Interviewer: The target is a nitroreductase domain-containing protein from Faecalibaculum: MTPTELLLDRASCKSYTSEPLLPDEARLIVQAGQAAPSGMNRQPTAFLAVLDPAIRDRLSRLNAAVLQTKTDPFYGAPAVFAVLADPSASTYLYDGSLAAGQMLLQANALGLGSCWIHRAREIFETEEGKSILKQAGLPEDYEGIGFVIAGHPATKPAVKKKTSLTGWLV

The starting design is a 69-residue minibinder: GEEERAKELERYLRVFEVYKNFEAKDPELVELLDRLEKEFREKAAKTDESLAEIYDEVMAEFFEELRKR

The two are predicted to dock like this:
Amino acid sequence: MTPTELLLDRASCKSYTSEPLLPDEARLIVQAGQAAPSGMNRQPTAFLAVLDPAIRDRLSRLNAAVLQTKTDPFYGAPAVFAVLADPSASTYLYDGSLAAGQMLLQANALGLGSCWIHRAREIFETEEGKSILKQAGLPEDYEGIGFVIAGHPATKPAVKKKTSLTGWLV
Amino acid sequence: GEEERAKELERYLRVFEVYKNFEAKDPELVELLDRLEKEFREKAAKTDESLAEIYDEVMAEFFEELRKR
């Protein structure tokens, strides 16, 4: 797969089999997030990699509660990554978002489906969310930026038409 | 040892490929990964040992080298 194909082929996957990730698939996804640029190279990001089904399901229930739904907001994905960032860094929202974008691309490079999922901020403001950060050895005062879910697609996602505007000053 | 083992082998080979791309600017690490991938393929073909165990055994050298850097 060429670099351009990697960028253009990536599509949000919203249906997964239960087959787990290999440990090094998860490691490589995190490493792609770590490789993202950050303001002044401060590296304010932190990464929570959740491969444990019980913890994955706890995060799903927290997310579903914020969304006010009984369905799984992670679409059955067996792996859930949270991107967090130190809010004292002035660019932390952008730094975390860039990291999540790179993780989506790395999942595609590994032949995995992936999707960005909202509500990480709300989840990690809760006492249960903070206890999960503490269990992982991550700072409890970092702000949740977003989730990257990953797994084997049960249905291959289609690339959607893009309609973002472009202005040219040539 | 069947179609599932072949699919699992392909997943590990993708992991090697992504590591090589990640380390592309360090030719010593790429050469190491090339050798380790060859060793992985040979052991996977010669034994019925789990691919996870073969992978962990082979890649121990790569992670030790990363630790030194």

Where do they meet?

Designer: Every structure and outcome here is a computed prediction, not a measurement. The binder's first helix lies across the target's hydrophobic Leu22, Leu28 and Leu110, beside its acidic Glu19, Asp24 and Glu25. The third helix also reaches target Asp24. Each trial mutates the best binder so far, the parent.

Interviewer: What happens with Y12H+R14F?

Designer: Predicted binding is weaker, so the parent stays. On its first helix, Tyr12 rests against target Leu22, and Arg14 grazes target Ala109, Leu110 and Gly111. The variant cannot be placed reliably, and neither mutation can be singled out.

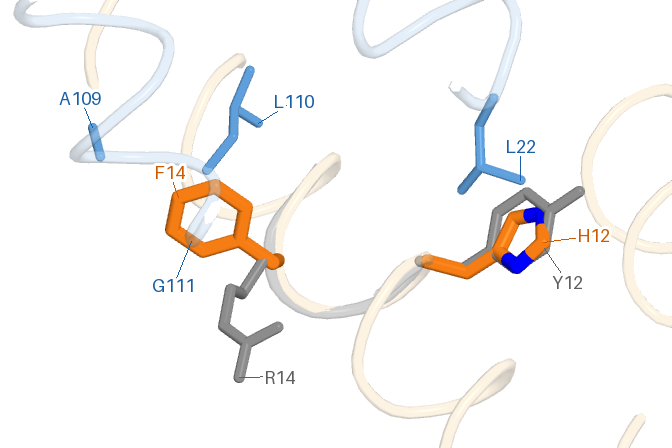
Y12H+R14F overlaid on the parent's pose near target Leu22 and Leu110, with old side chains gray, new ones orange and target residues blue. Throughout, dashed lines are the polar contacts of just the one model drawn; some don't hold up in repeat predictions, and the text doesn't count them.

Interviewer: And F22V, further along that helix?

Designer: It is expected to help, and carries forward. Binder Phe22 lies against target Gln31, whereas the smaller valine only brushes target Leu28 and Gln31. These contacts don't explain the gain.

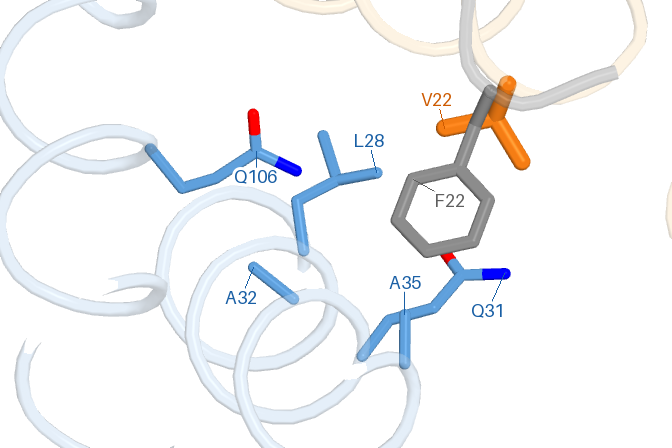
F22V beside target Leu28 and Gln31.

Interviewer: What about Y19W+F63Y?

Designer: Predicted binding is stronger, and both are kept. Binder Trp19 retains tyrosine's hydrogen bond to target Asp24 and packing against Asp24 and Leu28, while its broader ring reaches target Arg27. On the third helix, position 63 trades contact with that arginine for packing and a hydrogen bond with target Asp24. Either mutation could account for the gain.

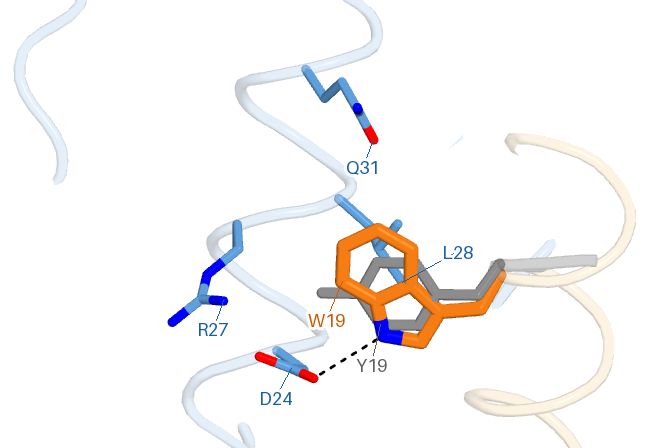
Y19W beside target Asp24, Arg27 and Leu28.

Interviewer: How does R11L+R14W fare?

Designer: The pair is expected to hurt badly and is dropped. The parent's Arg11 forms salt bridges with target Glu19 and Glu25, while its Arg14 lies against target Leu110 and Gly111. Both positive charges disappear, but the variant's placement is too uncertain to describe new contacts.

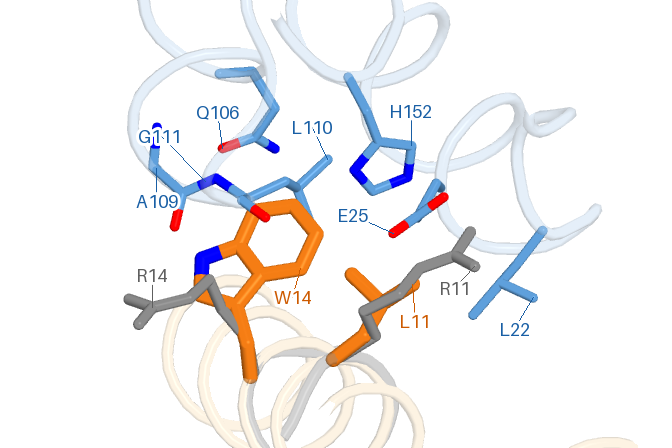
R11L+R14W overlaid on the parent's pose near target Glu25, Leu110 and His152.

Interviewer: What does W19A do?

Designer: It makes predicted binding far weaker, so Trp19 stays. Alanine hardly reaches target Leu28 and loses the hydrogen bond to target Asp24, along with the packing there and on Arg27. The large ring appears to be an anchor.

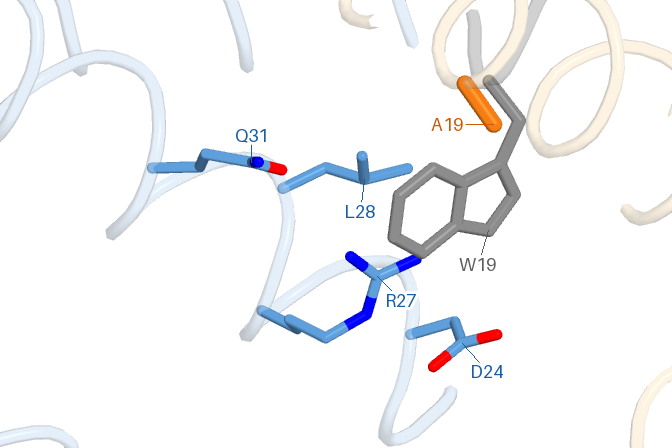
W19A beside target Asp24, Arg27 and Leu28.

Interviewer: And F62Y, on the third helix?

Designer: Predicted binding is essentially unchanged, and the parent keeps Phe62. Neither ring makes a consistent target contact, so the added hydroxyl presumably has no partner there.

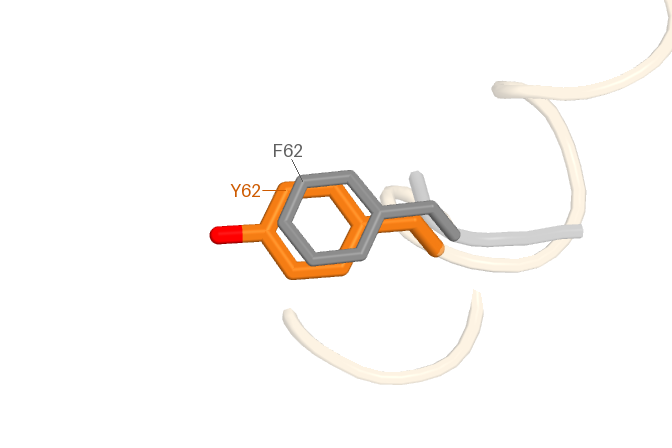
F62Y, with no target residue close enough to draw.

Interviewer: What comes of V18F+M59Y?

Designer: Much weaker predicted binding, so neither is kept. Binder Val18 nestles against target Leu28, Ala109 and Leu110, while binder Met59 skims target Asp24. Aromatic rings might crowd these spots, but with two mutations and no dependable pose, the cause stays open.

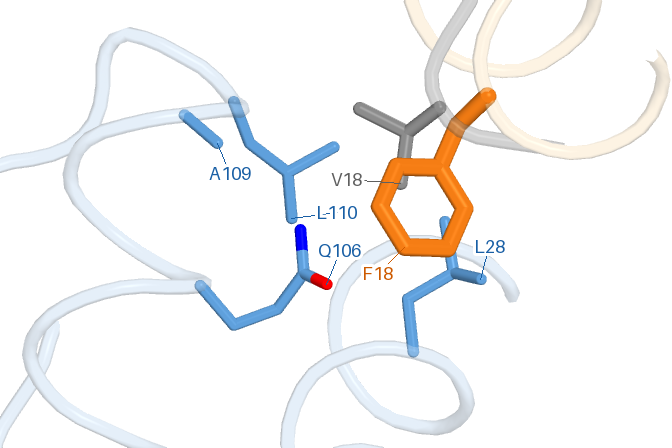
V18F beside target Leu28, Ala109 and Leu110.

Interviewer: How about R14S+W19F+Y63F?

Designer: This is expected to hurt greatly, and the parent stands. Serine shortens the side chain that meets target Leu110 and Gly111, and neither phenylalanine can donate the hydrogen bonds that binder Trp19 and Tyr63 give target Asp24. Any of these losses could matter, and no trustworthy pose emerges.

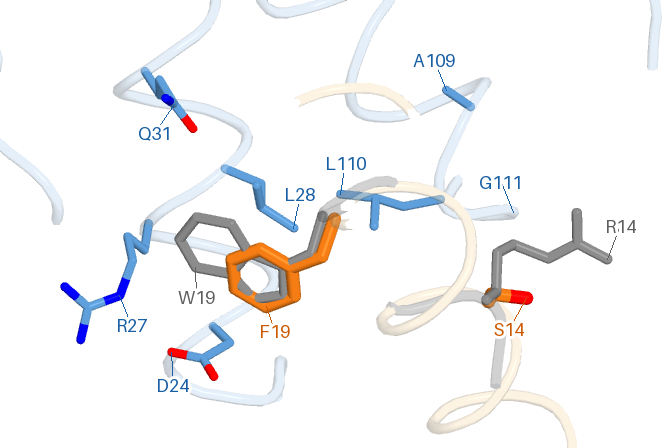
R14S and W19F near target Asp24, Leu28 and Leu110.

Interviewer: What about V18L?

Designer: Predicted binding is weaker, so Val18 remains. Leucine touches the same target residues, Leu28, Ala109 and Leu110, but binder Trp19 loses contact with target Arg27. The extra bulk may nudge the helix, which would also fit the trial containing V18F.

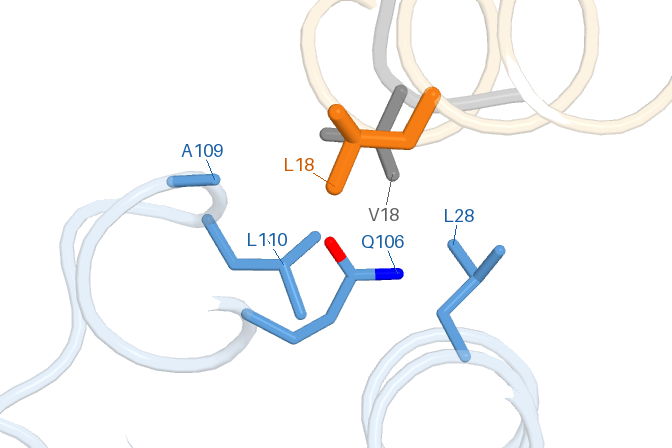
V18L beside target Leu28, Ala109 and Leu110.

Interviewer: And R11L alone?

Designer: Predicted binding is far weaker, and the mutation is discarded. Besides its salt bridges, binder Arg11 hydrogen-bonds to the target's Pro20 backbone and His152, and leans on target Leu22 and His152. Leucine's side chain offers neither charge nor hydrogen bonds, probably explaining why the variant has no reliable placement.

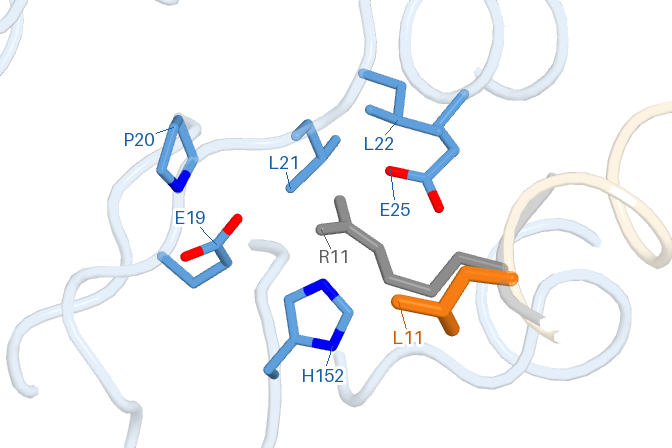
R11L overlaid on the parent's pose near target Glu19, Pro20, Glu25 and His152.

Interviewer: What about R14F by itself?

Designer: It is expected to hurt severely, so Arg14 stays. The arginine lies over target Leu110 and Gly111, whereas with phenylalanine the binder's position becomes uncertain. A rigid ring may suit this spot less than a flexible, charged chain.

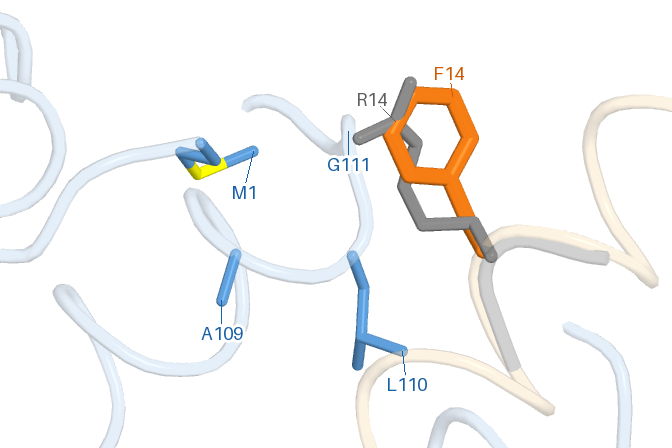
R14F beside target Ala109, Leu110 and Gly111.

Interviewer: And R14Y?

Designer: Predicted binding is again much weaker, leaving the parent in place. Tyrosine still meets target Leu110 and Gly111, so contacts alone don't explain the loss. Every variant replacing Arg14 fares worse, suggesting its charge or flexibility matters.

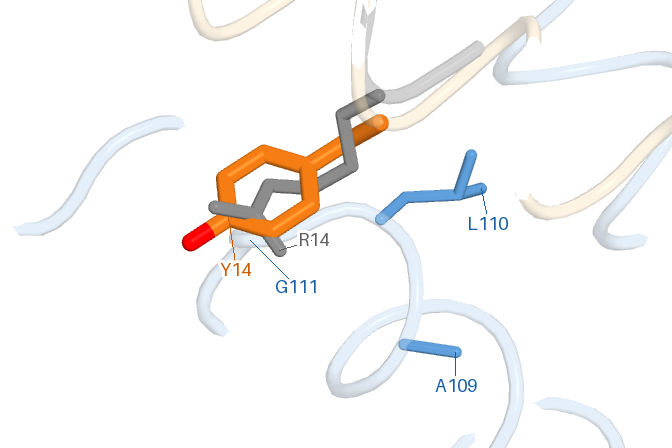
R14Y beside target Ala109, Leu110 and Gly111.

Interviewer: How does V15I+E65I turn out?

Designer: The pair is expected to help, and becomes part of the parent. Binder Val15 only grazes target Leu22, Asp24, Glu25, Leu28 and Leu110, while isoleucine, one carbon larger, settles against the first three. Position 65 has no lasting target contact either way. Better filling at 15 is plausible, though no trial isolates it.

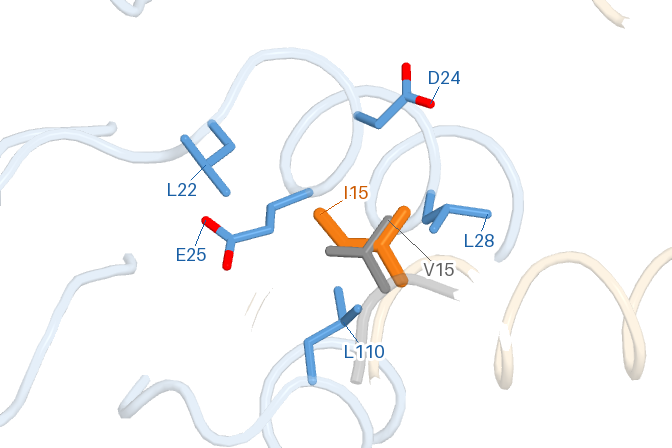
V15I beside target Leu22, Asp24 and Glu25.

Interviewer: What does Y12I do?

Designer: It weakens predicted binding, so Tyr12 is retained. Both side chains touch target Leu22, but binder Ile15 loses contact with target Asp24 while binder Arg11 gains packing against target Glu25. The binder may sit a little differently without the ring.

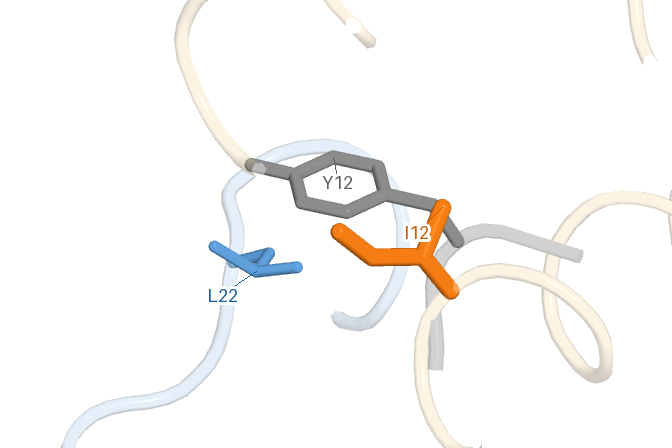
Y12I beside target Leu22.

Interviewer: And E8L?

Designer: Predicted binding is stronger, and Leu8 is adopted. The binder's glutamate has no consistent target contact, whereas leucine rests on target Leu22. It probably extends the hydrophobic cover that binder positions 11, 12 and 15 give that residue.

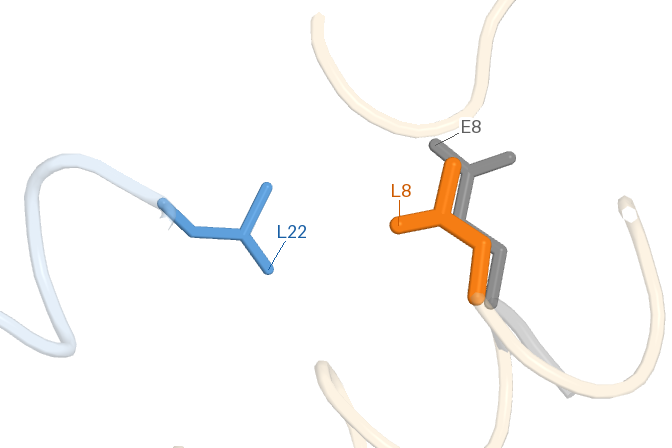
E8L beside target Leu22.

Interviewer: What happens with E4A+A6R+V22W?

Designer: Together they are expected to help, and all carry forward. Positions 4 and 6 make no persistent target contact before or after. In this parent, Val22 rests against target Gln31. Tryptophan spreads across target Leu28, Gln31, Ala32 and Ala35 and hydrogen-bonds to target Gln106. It is the likeliest contributor, though this trial cannot separate the three.

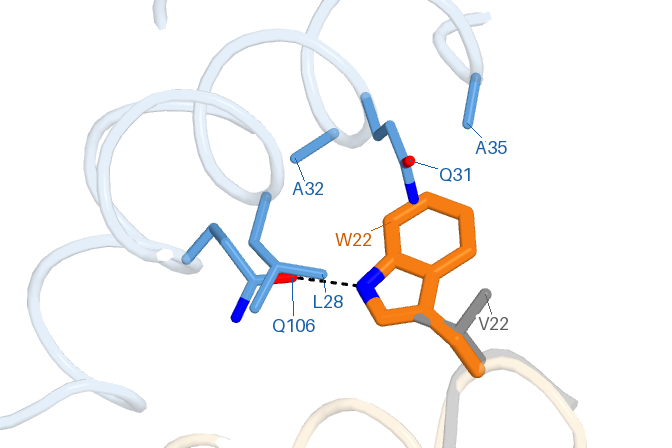
V22W beside target Leu28, Gln31, Ala32, Ala35 and Gln106.

Interviewer: And W22F?

Designer: Predicted binding is weaker, so Trp22 stays. Phenylalanine keeps only the contact with target Gln31 and lacks the ring NH that bonds to target Gln106. Since valine also outperforms phenylalanine in an earlier trial, tryptophan's particular shape and hydrogen bond seem to matter more than size alone.

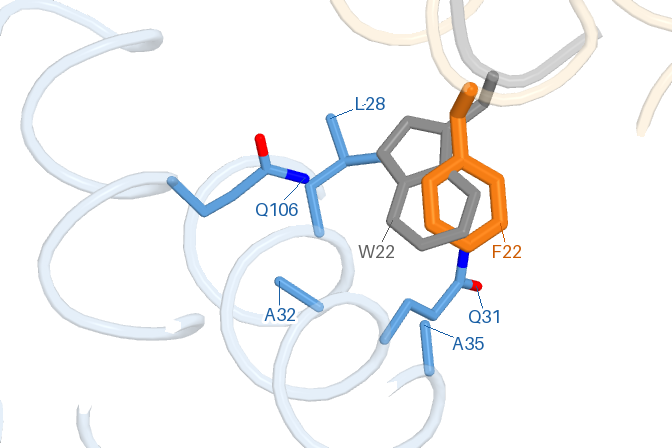
W22F beside target Gln31 and Gln106.

Interviewer: Which design is best overall?

Designer: The one carrying E4A+A6R+E8L+V15I+Y19W+F22W+F63Y+E65I: GEEARRKLLERYLRIFEVWKNWEAKDPELVELLDRLEKEFREKAAKTDESLAEIYDEVMAEFYEILRKR

Its predicted binding is far stronger than the starting design's, and its interface is modelled with confidence.

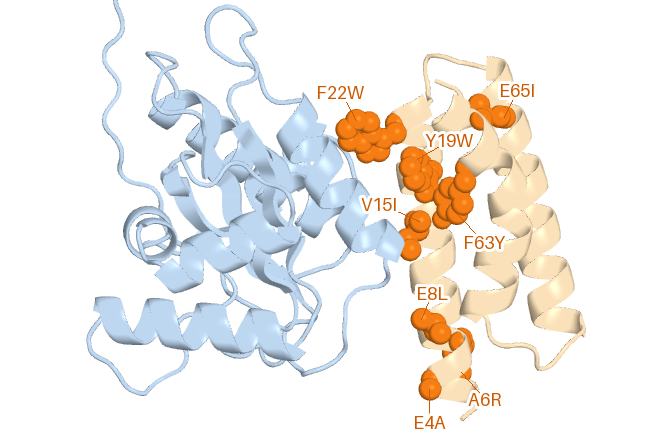
The final complex, with the target pale blue, the binder pale orange and side chains that differ from the start as orange spheres.

Interviewer: What does this target want from a binder?

Designer: The predictions favor a helix combining hydrophobic packing with well-placed polar groups. Binder Arg11 pairs with target Glu19 and Glu25, while binder Leu8, Tyr12 and Ile15 surround target Leu22. Near target Leu110, the preference is for flexible arginine at 14 and compact valine at 18.

Tryptophans at binder positions 19 and 22 cover target Leu28 and Gln31 and donate hydrogen bonds to target Asp24 and Gln106, respectively. From the third helix, binder Tyr55 and Tyr63 offer hydroxyls to that same aspartate.

The predictions argue against losing the binder's arginine at 11, putting aromatic rings at 14, enlarging 18, swapping Tyr12 for isoleucine, or shrinking either tryptophan.